Side-chain changes in a nanobody against a DUF370 protein

The target, a DUF370 domain-containing protein from Bacillaceae, has the sequence: MFIHIGDDHVIQSKDVVAIIDHSLMTSSSIIEEMIFNQRKNRRVVETEEDHVKAIVITNDYIYFSPLSVFTLKKRANMKTTLNKLEDFSEESGG

The starting nanobody has the sequence: QVQLQESGGGLVQAGGSLRLSCTYSGQISSIRYLGWFRQAPGKERETVATILRRSSASQYADAVKGRFTISRDNAKDTVYLEMNSLKPEDTAVYYCASGSIPYRLDRFSNWGQGTQVTVSS

Co-folded model of the target and the binder:
């Protein structure tokens, strides 16, 4: 199943390893270093977005998303009903 | 606001070594990463090396890998660039910079005035 993660990116839900809050970049030096190292390997999709809410870790790439962790987790976990809830989940954000 | 001051530039012969220093002050708690940049005459400014403030994780431009080392001393609020095996192509003004947006490592918002490095012969 494909899910939209903002910034015109669409990924397969089966490829999602983790969805974490962007604030972990500030509060966790381990997360900050891990993402830095993945950037060195060209496995980070750069963004021009200034209001990132979530970091989406997949098998191949790391993405920065303006959508909340809550919204992204719902899209990743609810294959059949996700289409009915997408607009509602984006509006509730956060 | 973060203030940055470079020092250690000069004239050196090809094959030589030089150590640049950059002392930072002000809102230091906002710094997430520091970097060295350079601009040669007639060329665009380019990244040389980047280091995280809270770890030793660092990244280098391909042209300087194995020759240059970025490091920092948080007790002295100083970041260094050790440059070895210098080539005439390394001639440039070198700038120190800091950034605060951890998901935008291409965004540096505070810059020093620069220090000239000239590599002869």

The site spans a helical stretch of the target, including Met25, Glu32, Glu33, Phe36, Arg39 and Lys40, and an acidic loop from Glu46 to Asp50, with Val52 and Phe64 nearby. The nanobody initially sets its CDR2 loop against the helical stretch, while CDR3 also reaches the acidic loop. Residues are numbered sequentially along each chain, without an antibody numbering scheme. All structures and outcomes here are computed predictions, and none has been measured.

Step 1 changes the binder's tyrosine 33 to glutamate, serine 58 to valine and proline 102 to isoleucine, for a predicted gain. In CDR1, Tyr33 had no stable contact, whereas the glutamate lies against the target's Phe36 and forms a salt bridge with Arg39. In CDR3, Pro102 touched only the target's Met25; isoleucine also reaches Glu32, Ile35 and Phe36, and its backbone hydrogen-bonds to Arg39. Position 58 in CDR2 loses its backbone hydrogen bond to the target's Lys40. The charge pair and fuller hydrophobic packing are plausible causes, though their shares are unknown. All three mutations enter the running best.

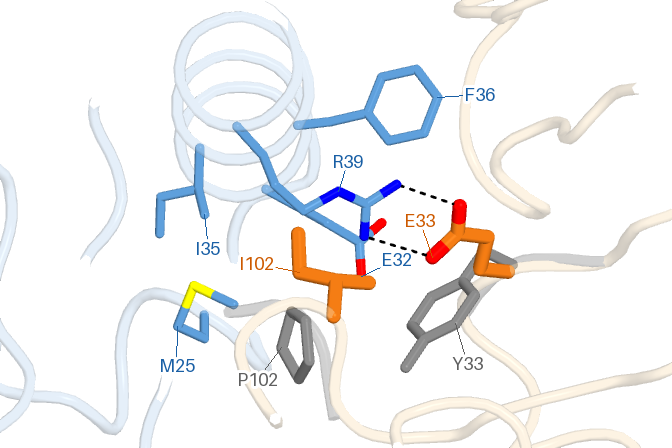
Tyrosine 33 to glutamate and proline 102 to isoleucine near the target's Met25, Phe36 and Arg39, with old side chains gray, new ones orange and target residues blue. Dashes in these pictures mark polar contacts in a single prediction; the text goes by what most predictions agree on, which may be fewer bonds.

Step 2, leucine 105 to arginine in CDR3, also brings a predicted gain. Leucine rested against the target's Glu46. Arginine preserves that contact and adds a salt bridge to Glu48, so a positive side chain seems to suit the acidic loop better than a hydrocarbon. Arg105 is carried forward.

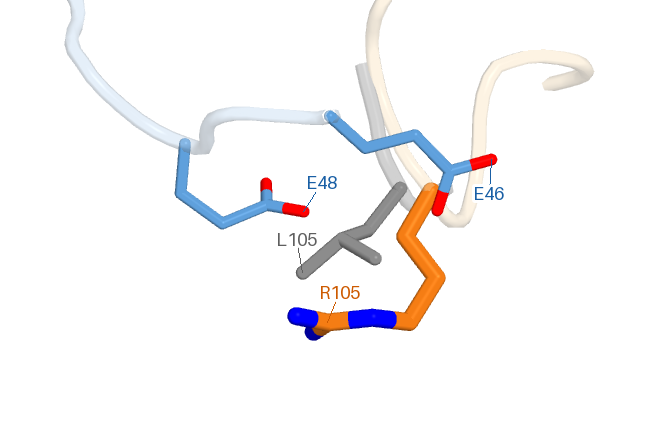
Leucine 105 to arginine beside the target's Glu46 and Glu48.

Step 3 changes the binder's glutamate 33 to methionine, and the predicted loss is large. Methionine holds no steady contact, giving up both the packing on the target's Phe36 and the salt bridge to Arg39. Since this mutation comes alone, it shows that the position matters, probably because a carboxylate complements that arginine. Glutamate stays.

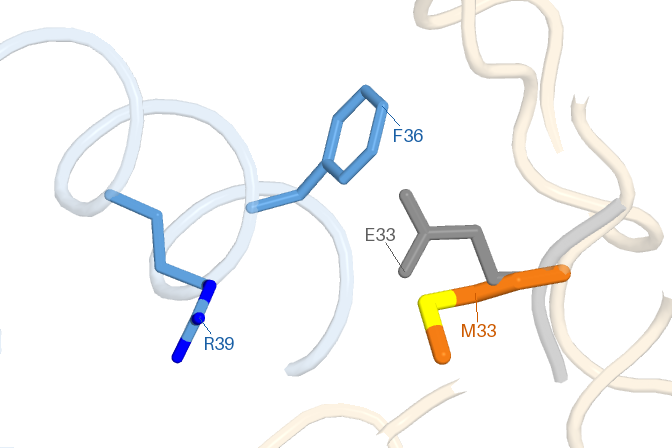
Glutamate 33 to methionine near the target's Phe36 and Arg39.

Step 4 combines leucine 52 to glutamine, arginine 54 to leucine, isoleucine 102 to leucine and aspartate 106 to glutamate. A large predicted loss follows, with no reliable placement of the binder. In the running best, Leu52 covers the target's Glu32, Glu33 and Phe36, while Arg54 pairs with Glu32 and hydrogen-bonds to the backbone of Met25 and Thr26. Leucine cannot supply those polar bonds, which may contribute. The set is discarded.

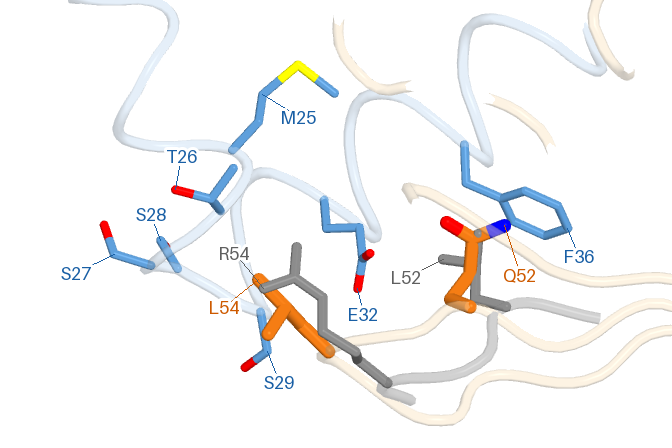
Arginine 54 to leucine and leucine 52 to glutamine near the target's Met25, Thr26, Glu32 and Phe36.

In step 5, glutamate 33 to aspartate, arginine 54 to lysine and arginine 104 to serine produce a large predicted loss and are dropped. The binding geometry becomes uncertain. The first two mutations conserve charge but alter reach or hydrogen bonding. The third removes an arginine that bonds to the backbone of the target's Glu48 and Glu49 and forms salt bridges with Glu48 and Asp50, a network that serine is probably too short to reproduce.

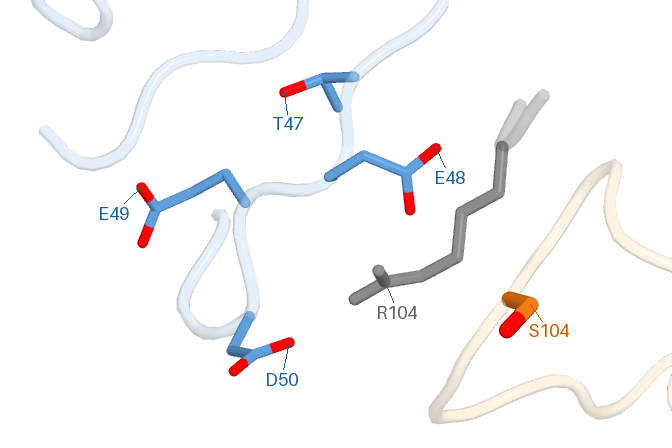
Arginine 104 to serine, overlaid on the earlier pose beside the target's Thr47 to Asp50.

Step 6 changes glutamate 33 to tyrosine, isoleucine 102 to proline, arginine 105 to leucine and phenylalanine 108 to tryptophan, at a large predicted loss. Three of these restore starting residues. The salt bridges to the target's Arg39 and Glu48 disappear, and proline touches only Met25, although leucine finds Phe36 and Arg39. Neither residue at binder position 108 makes a lasting contact. The reversions seem to undo the earlier progress, and the running best stands.

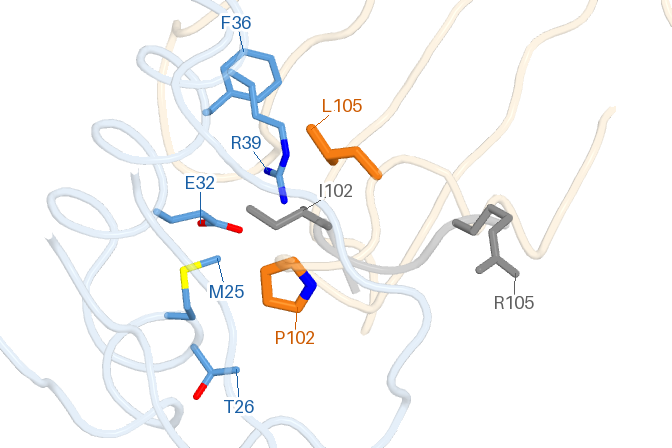
Isoleucine 102 to proline and arginine 105 to leucine near the target's Met25, Phe36 and Arg39.

Step 7 introduces arginine 54 to asparagine, glutamine 59 to glutamate, tyrosine 103 to valine and aspartate 106 to histidine. The result is a large predicted loss. Asn54 merely grazes the target's Ser29, and Glu59 lacks glutamine's hydrogen bond to the Phe36 backbone. Tyr103 had hydrogen-bonded to the target's His22 and nestled among His22, Met25, Thr47, Val52 and Phe64; valine retains only the packing on Met25 and Phe64 and a backbone bond to Thr47. His106 has no stable partner. Shortening two well-connected side chains is a likely cause, and nothing is kept.

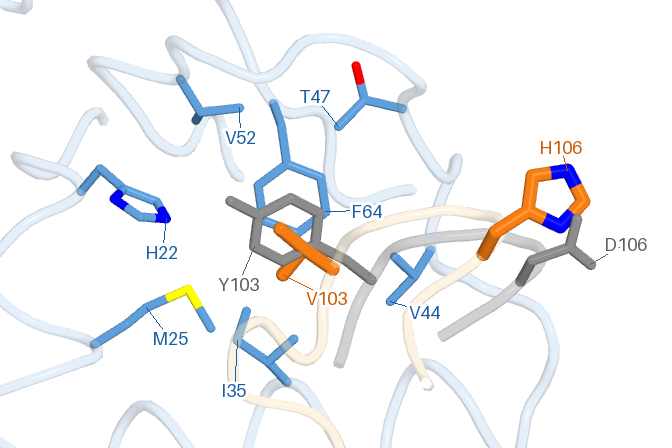
Tyrosine 103 to valine and aspartate 106 to histidine, with the target's His22, Met25, Thr47, Val52 and Phe64.

Step 8 makes glutamate 33 to phenylalanine, isoleucine 102 to serine and arginine 107 to tyrosine, again with a large predicted loss. No dependable complex emerges. Replacing Arg107 removes a positive charge close to the target's Arg39, but any relief is presumably outweighed by removing the acid that pairs with Arg39 and the isoleucine that covers Ile35 and Phe36. The variant is set aside.

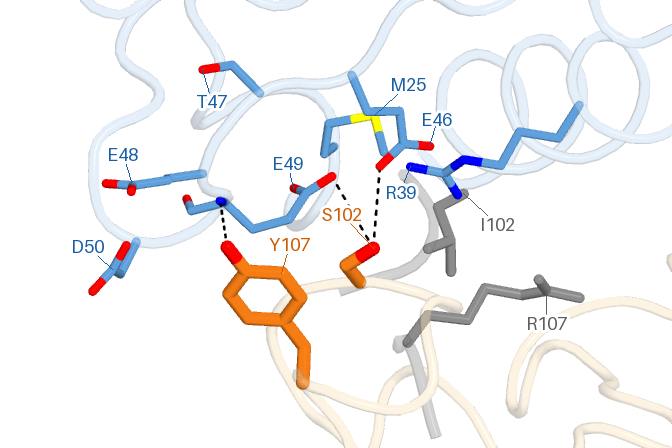
Isoleucine 102 to serine and arginine 107 to tyrosine near the target's Met25, Arg39 and Glu46 to Asp50.

In step 9, serine 55 to arginine, serine 56 to glycine, glutamine 59 to tyrosine and phenylalanine 108 to tryptophan yield a predicted gain. Ser55 only brushed the target's Glu33, whereas arginine forms a salt bridge with it and lies along Ser29 and Ile30. Tyr59 keeps the contact with the target's Lys40 but gives up Phe36. Gly56 and Trp108 make no steady contact, and the binder's Arg107 acquires a salt bridge to the target's Glu46. Arg55 offers the most visible explanation, although it is not tested alone. All four join the running best, in which Arg105 now only skims the acidic loop.

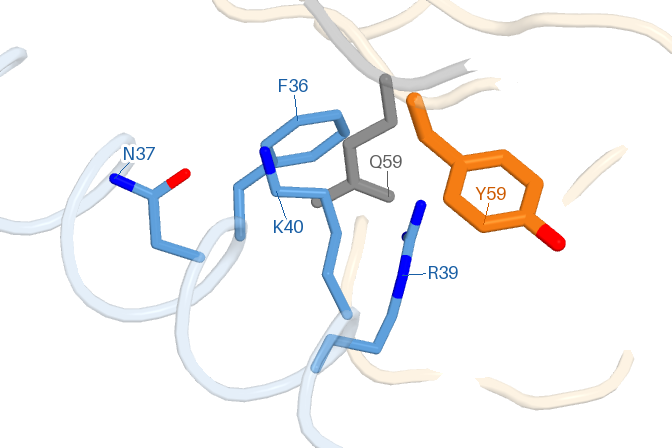
Glutamine 59 to tyrosine beside the target's Phe36, Asn37, Arg39 and Lys40.

Step 10 changes leucine 52 to tryptophan, arginine 105 to phenylalanine and aspartate 106 to arginine. The predicted loss is large, and the binder cannot be placed with confidence. Tryptophan may be too bulky for leucine's seat on the target's Phe36. Asp106 sits near the like-charged Glu48 of the target, so reversing its charge looks helpful, but it does not rescue this combination, which is abandoned.

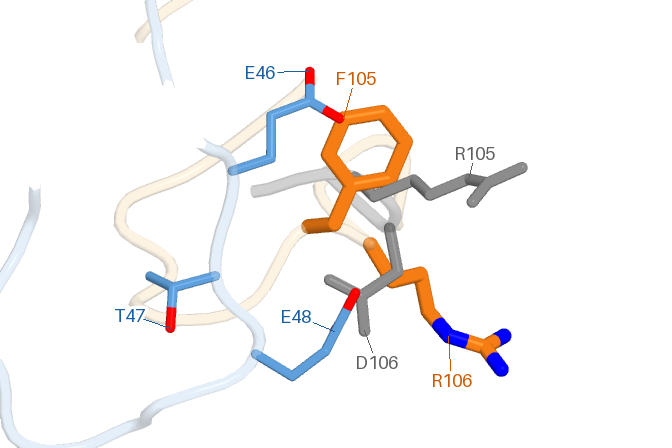
Arginine 105 to phenylalanine and aspartate 106 to arginine, overlaid on the earlier pose by the target's Glu46, Thr47 and Glu48.

Step 11 brings together arginine 32 to lysine, glutamate 33 to glutamine, arginine 104 to tyrosine and arginine 107 to glutamate, for a large predicted loss. The four original residues form salt bridges with the target's Glu32, Arg39, Asp50 and Glu46, respectively, and only lysine preserves the charge. Poorer charge matching could explain why no trustworthy pose is found. The running best is unchanged.

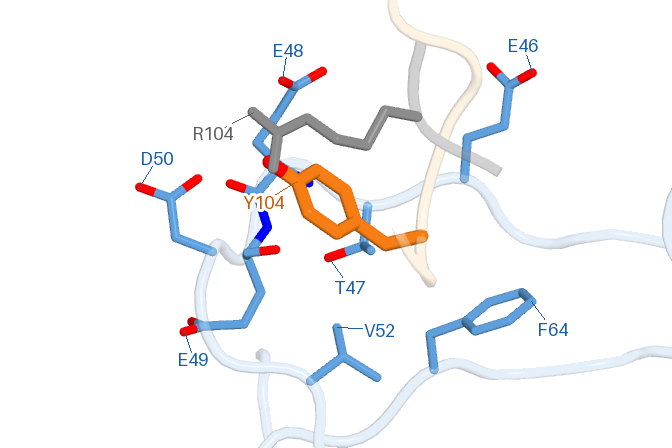
Arginine 104 to tyrosine, overlaid on the earlier pose near the target's Glu46 to Asp50.

With glutamate 33 to glutamine, isoleucine 102 to valine and arginine 104 to glycine, step 12 shows a large predicted loss. Glutamine resembles glutamate in shape yet holds no contact, consistent with a need for charge. Valine still meets the target's Met25 and Glu32 but falls short of Ile35 and Phe36, and glycine forfeits arginine's bonds to Glu48, Glu49 and Asp50. All three thin the interface, and none is retained.

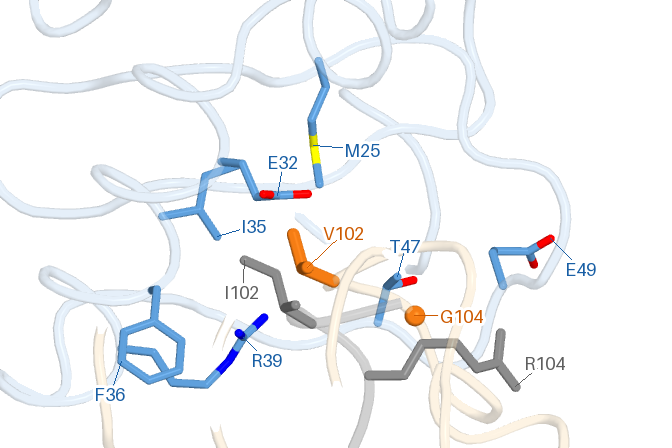
Isoleucine 102 to valine and arginine 104 to glycine near the target's Met25, Ile35, Phe36, Thr47 and Glu49.

Step 13 changes leucine 52 to valine, tyrosine 103 to serine and aspartate 106 to asparagine. This too is a large predicted loss, leaving the pose unresolved. The smaller side chains probably leave gaps over the target's Phe36 and among His22, Val52 and Phe64. The effect of neutralizing Asp106 cannot be separated out, and the set is rejected.

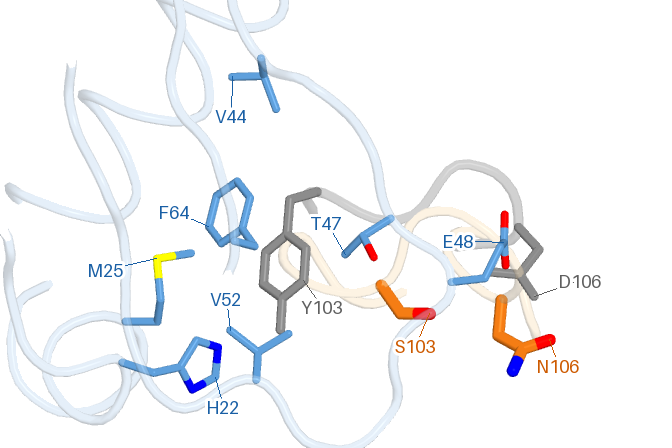
Tyrosine 103 to serine and aspartate 106 to asparagine, overlaid on the earlier pose near the target's His22, Glu48, Val52 and Phe64.

Step 14, aspartate 106 to histidine alone, causes a large predicted loss. The local contacts do not explain it, since histidine removes a negative charge near the target's Glu48 and adds a hydrogen bond to Asp50. Elsewhere, however, the binder's Glu33 loses its salt bridge to the target's Arg39, and Ile102 leaves the target's Glu32 and Ile35. Aspartate may help hold CDR3 in a shape that supports those contacts, and it remains in place.

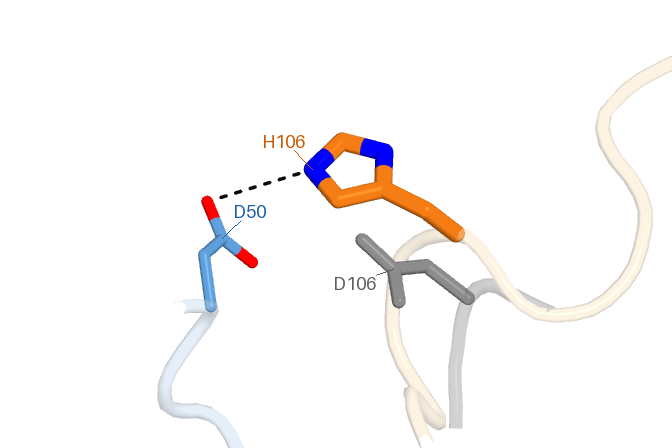
Aspartate 106 to histidine beside the target's Asp50.

Step 15 changes arginine 55 to serine, valine 58 to serine and isoleucine 102 to serine, giving a large predicted loss. Both Val58 and Ser58 make a backbone bond to the target's Lys40, and Ser102 keeps the one to Arg39. What disappears is Arg55's salt bridge and packing, along with all the packing of Ile102. The surviving backbone bonds apparently cannot compensate, so the running best holds.

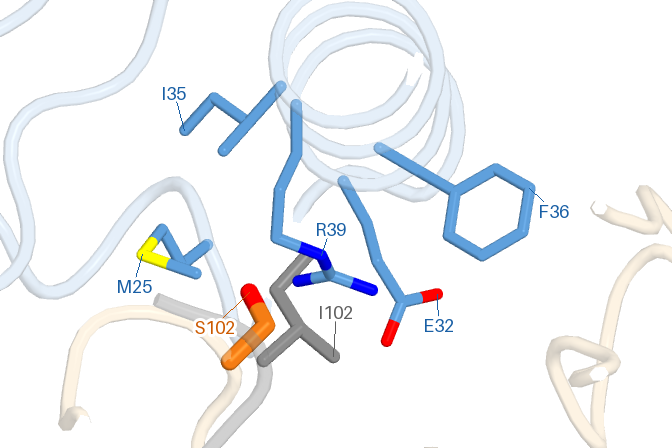
Isoleucine 102 to serine among the target's Met25, Glu32, Ile35, Phe36 and Arg39.

For step 16, arginine 55 to serine, isoleucine 102 to valine and arginine 105 to leucine, the prediction is a large loss with no settled pose. Two positive charges leave an acidic site, and the side chain facing the target's Ile35 and Phe36 shrinks. Either change could contribute, and the mutations are not adopted.

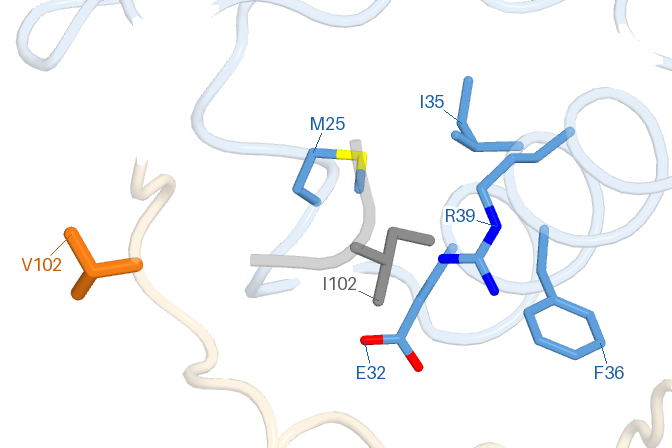
Isoleucine 102 to valine, overlaid on the earlier pose near the target's Met25, Ile35 and Phe36.

Step 17 combines arginine 55 to serine, valine 58 to alanine, isoleucine 102 to valine and arginine 105 to leucine, and ends in a large predicted loss. The binder's placement is again unclear. Only Ala58 distinguishes this variant from the preceding one, so the shared mutations probably account for the result and little is learned about position 58. It is discarded.

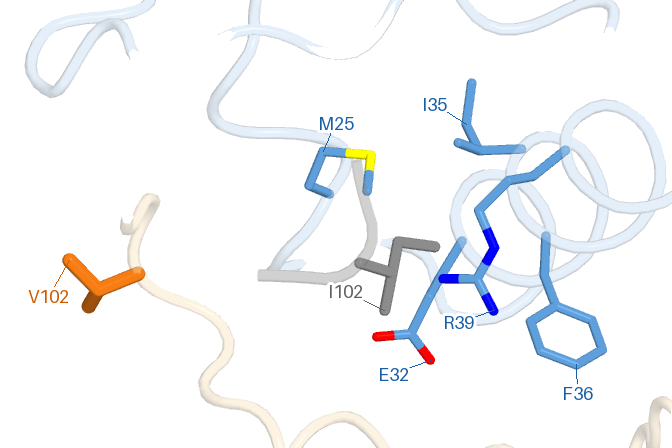
Isoleucine 102 to valine, overlaid on the earlier pose with the target's Met25, Glu32, Ile35, Phe36 and Arg39.

The overall best is the design from step 9, which also carries the mutations of steps 1 and 2. It represents a large predicted gain over the start, and its interface is modelled with confidence. Its sequence is: QVQLQESGGGLVQAGGSLRLSCTYSGQISSIRELGWFRQAPGKERETVATILRRRGAVYYADAVKGRFTISRDNAKDTVYLEMNSLKPEDTAVYYCASGSIIYRRDRWSNWGQGTQVTVSS

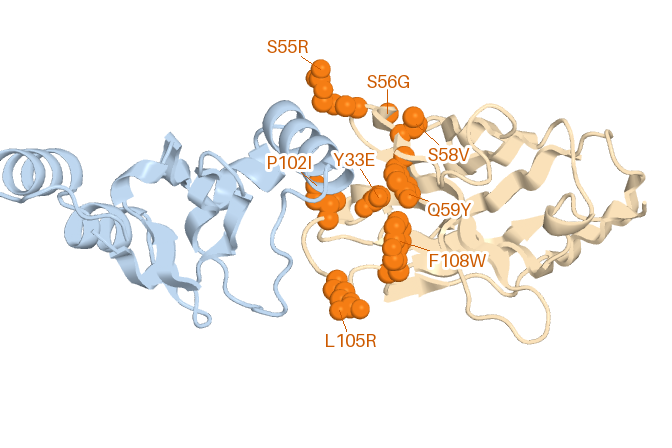
The final complex, with the target pale blue, the binder pale orange and side chains that differ from the start as orange spheres.

Against this target, the predictions favor a binder that matches the charges around a hydrophobic patch. Glutamate at binder position 33 answers the target's Arg39. Arginines at binder positions 32, 54 and 55 meet the target's helical Glu32 and Glu33, while those at 104 and 107 engage the acidic loop. Arginine is also preferred to leucine at 105, though its final contact is faint. For packing, the predictions favor Leu52 over the target's Phe36, Ile102 across Met25, Ile35 and Phe36, and Tyr103 among His22, Val52 and Phe64.

They disfavor neutralizing the salt-bridging residues or shrinking the packing ones, although most of that evidence comes from grouped mutations. The single mutations support Glu33, Arg105 and Asp106 in the binder most directly, and Asp106 cautions against replacing a residue merely because its nearest contact looks unfavorable.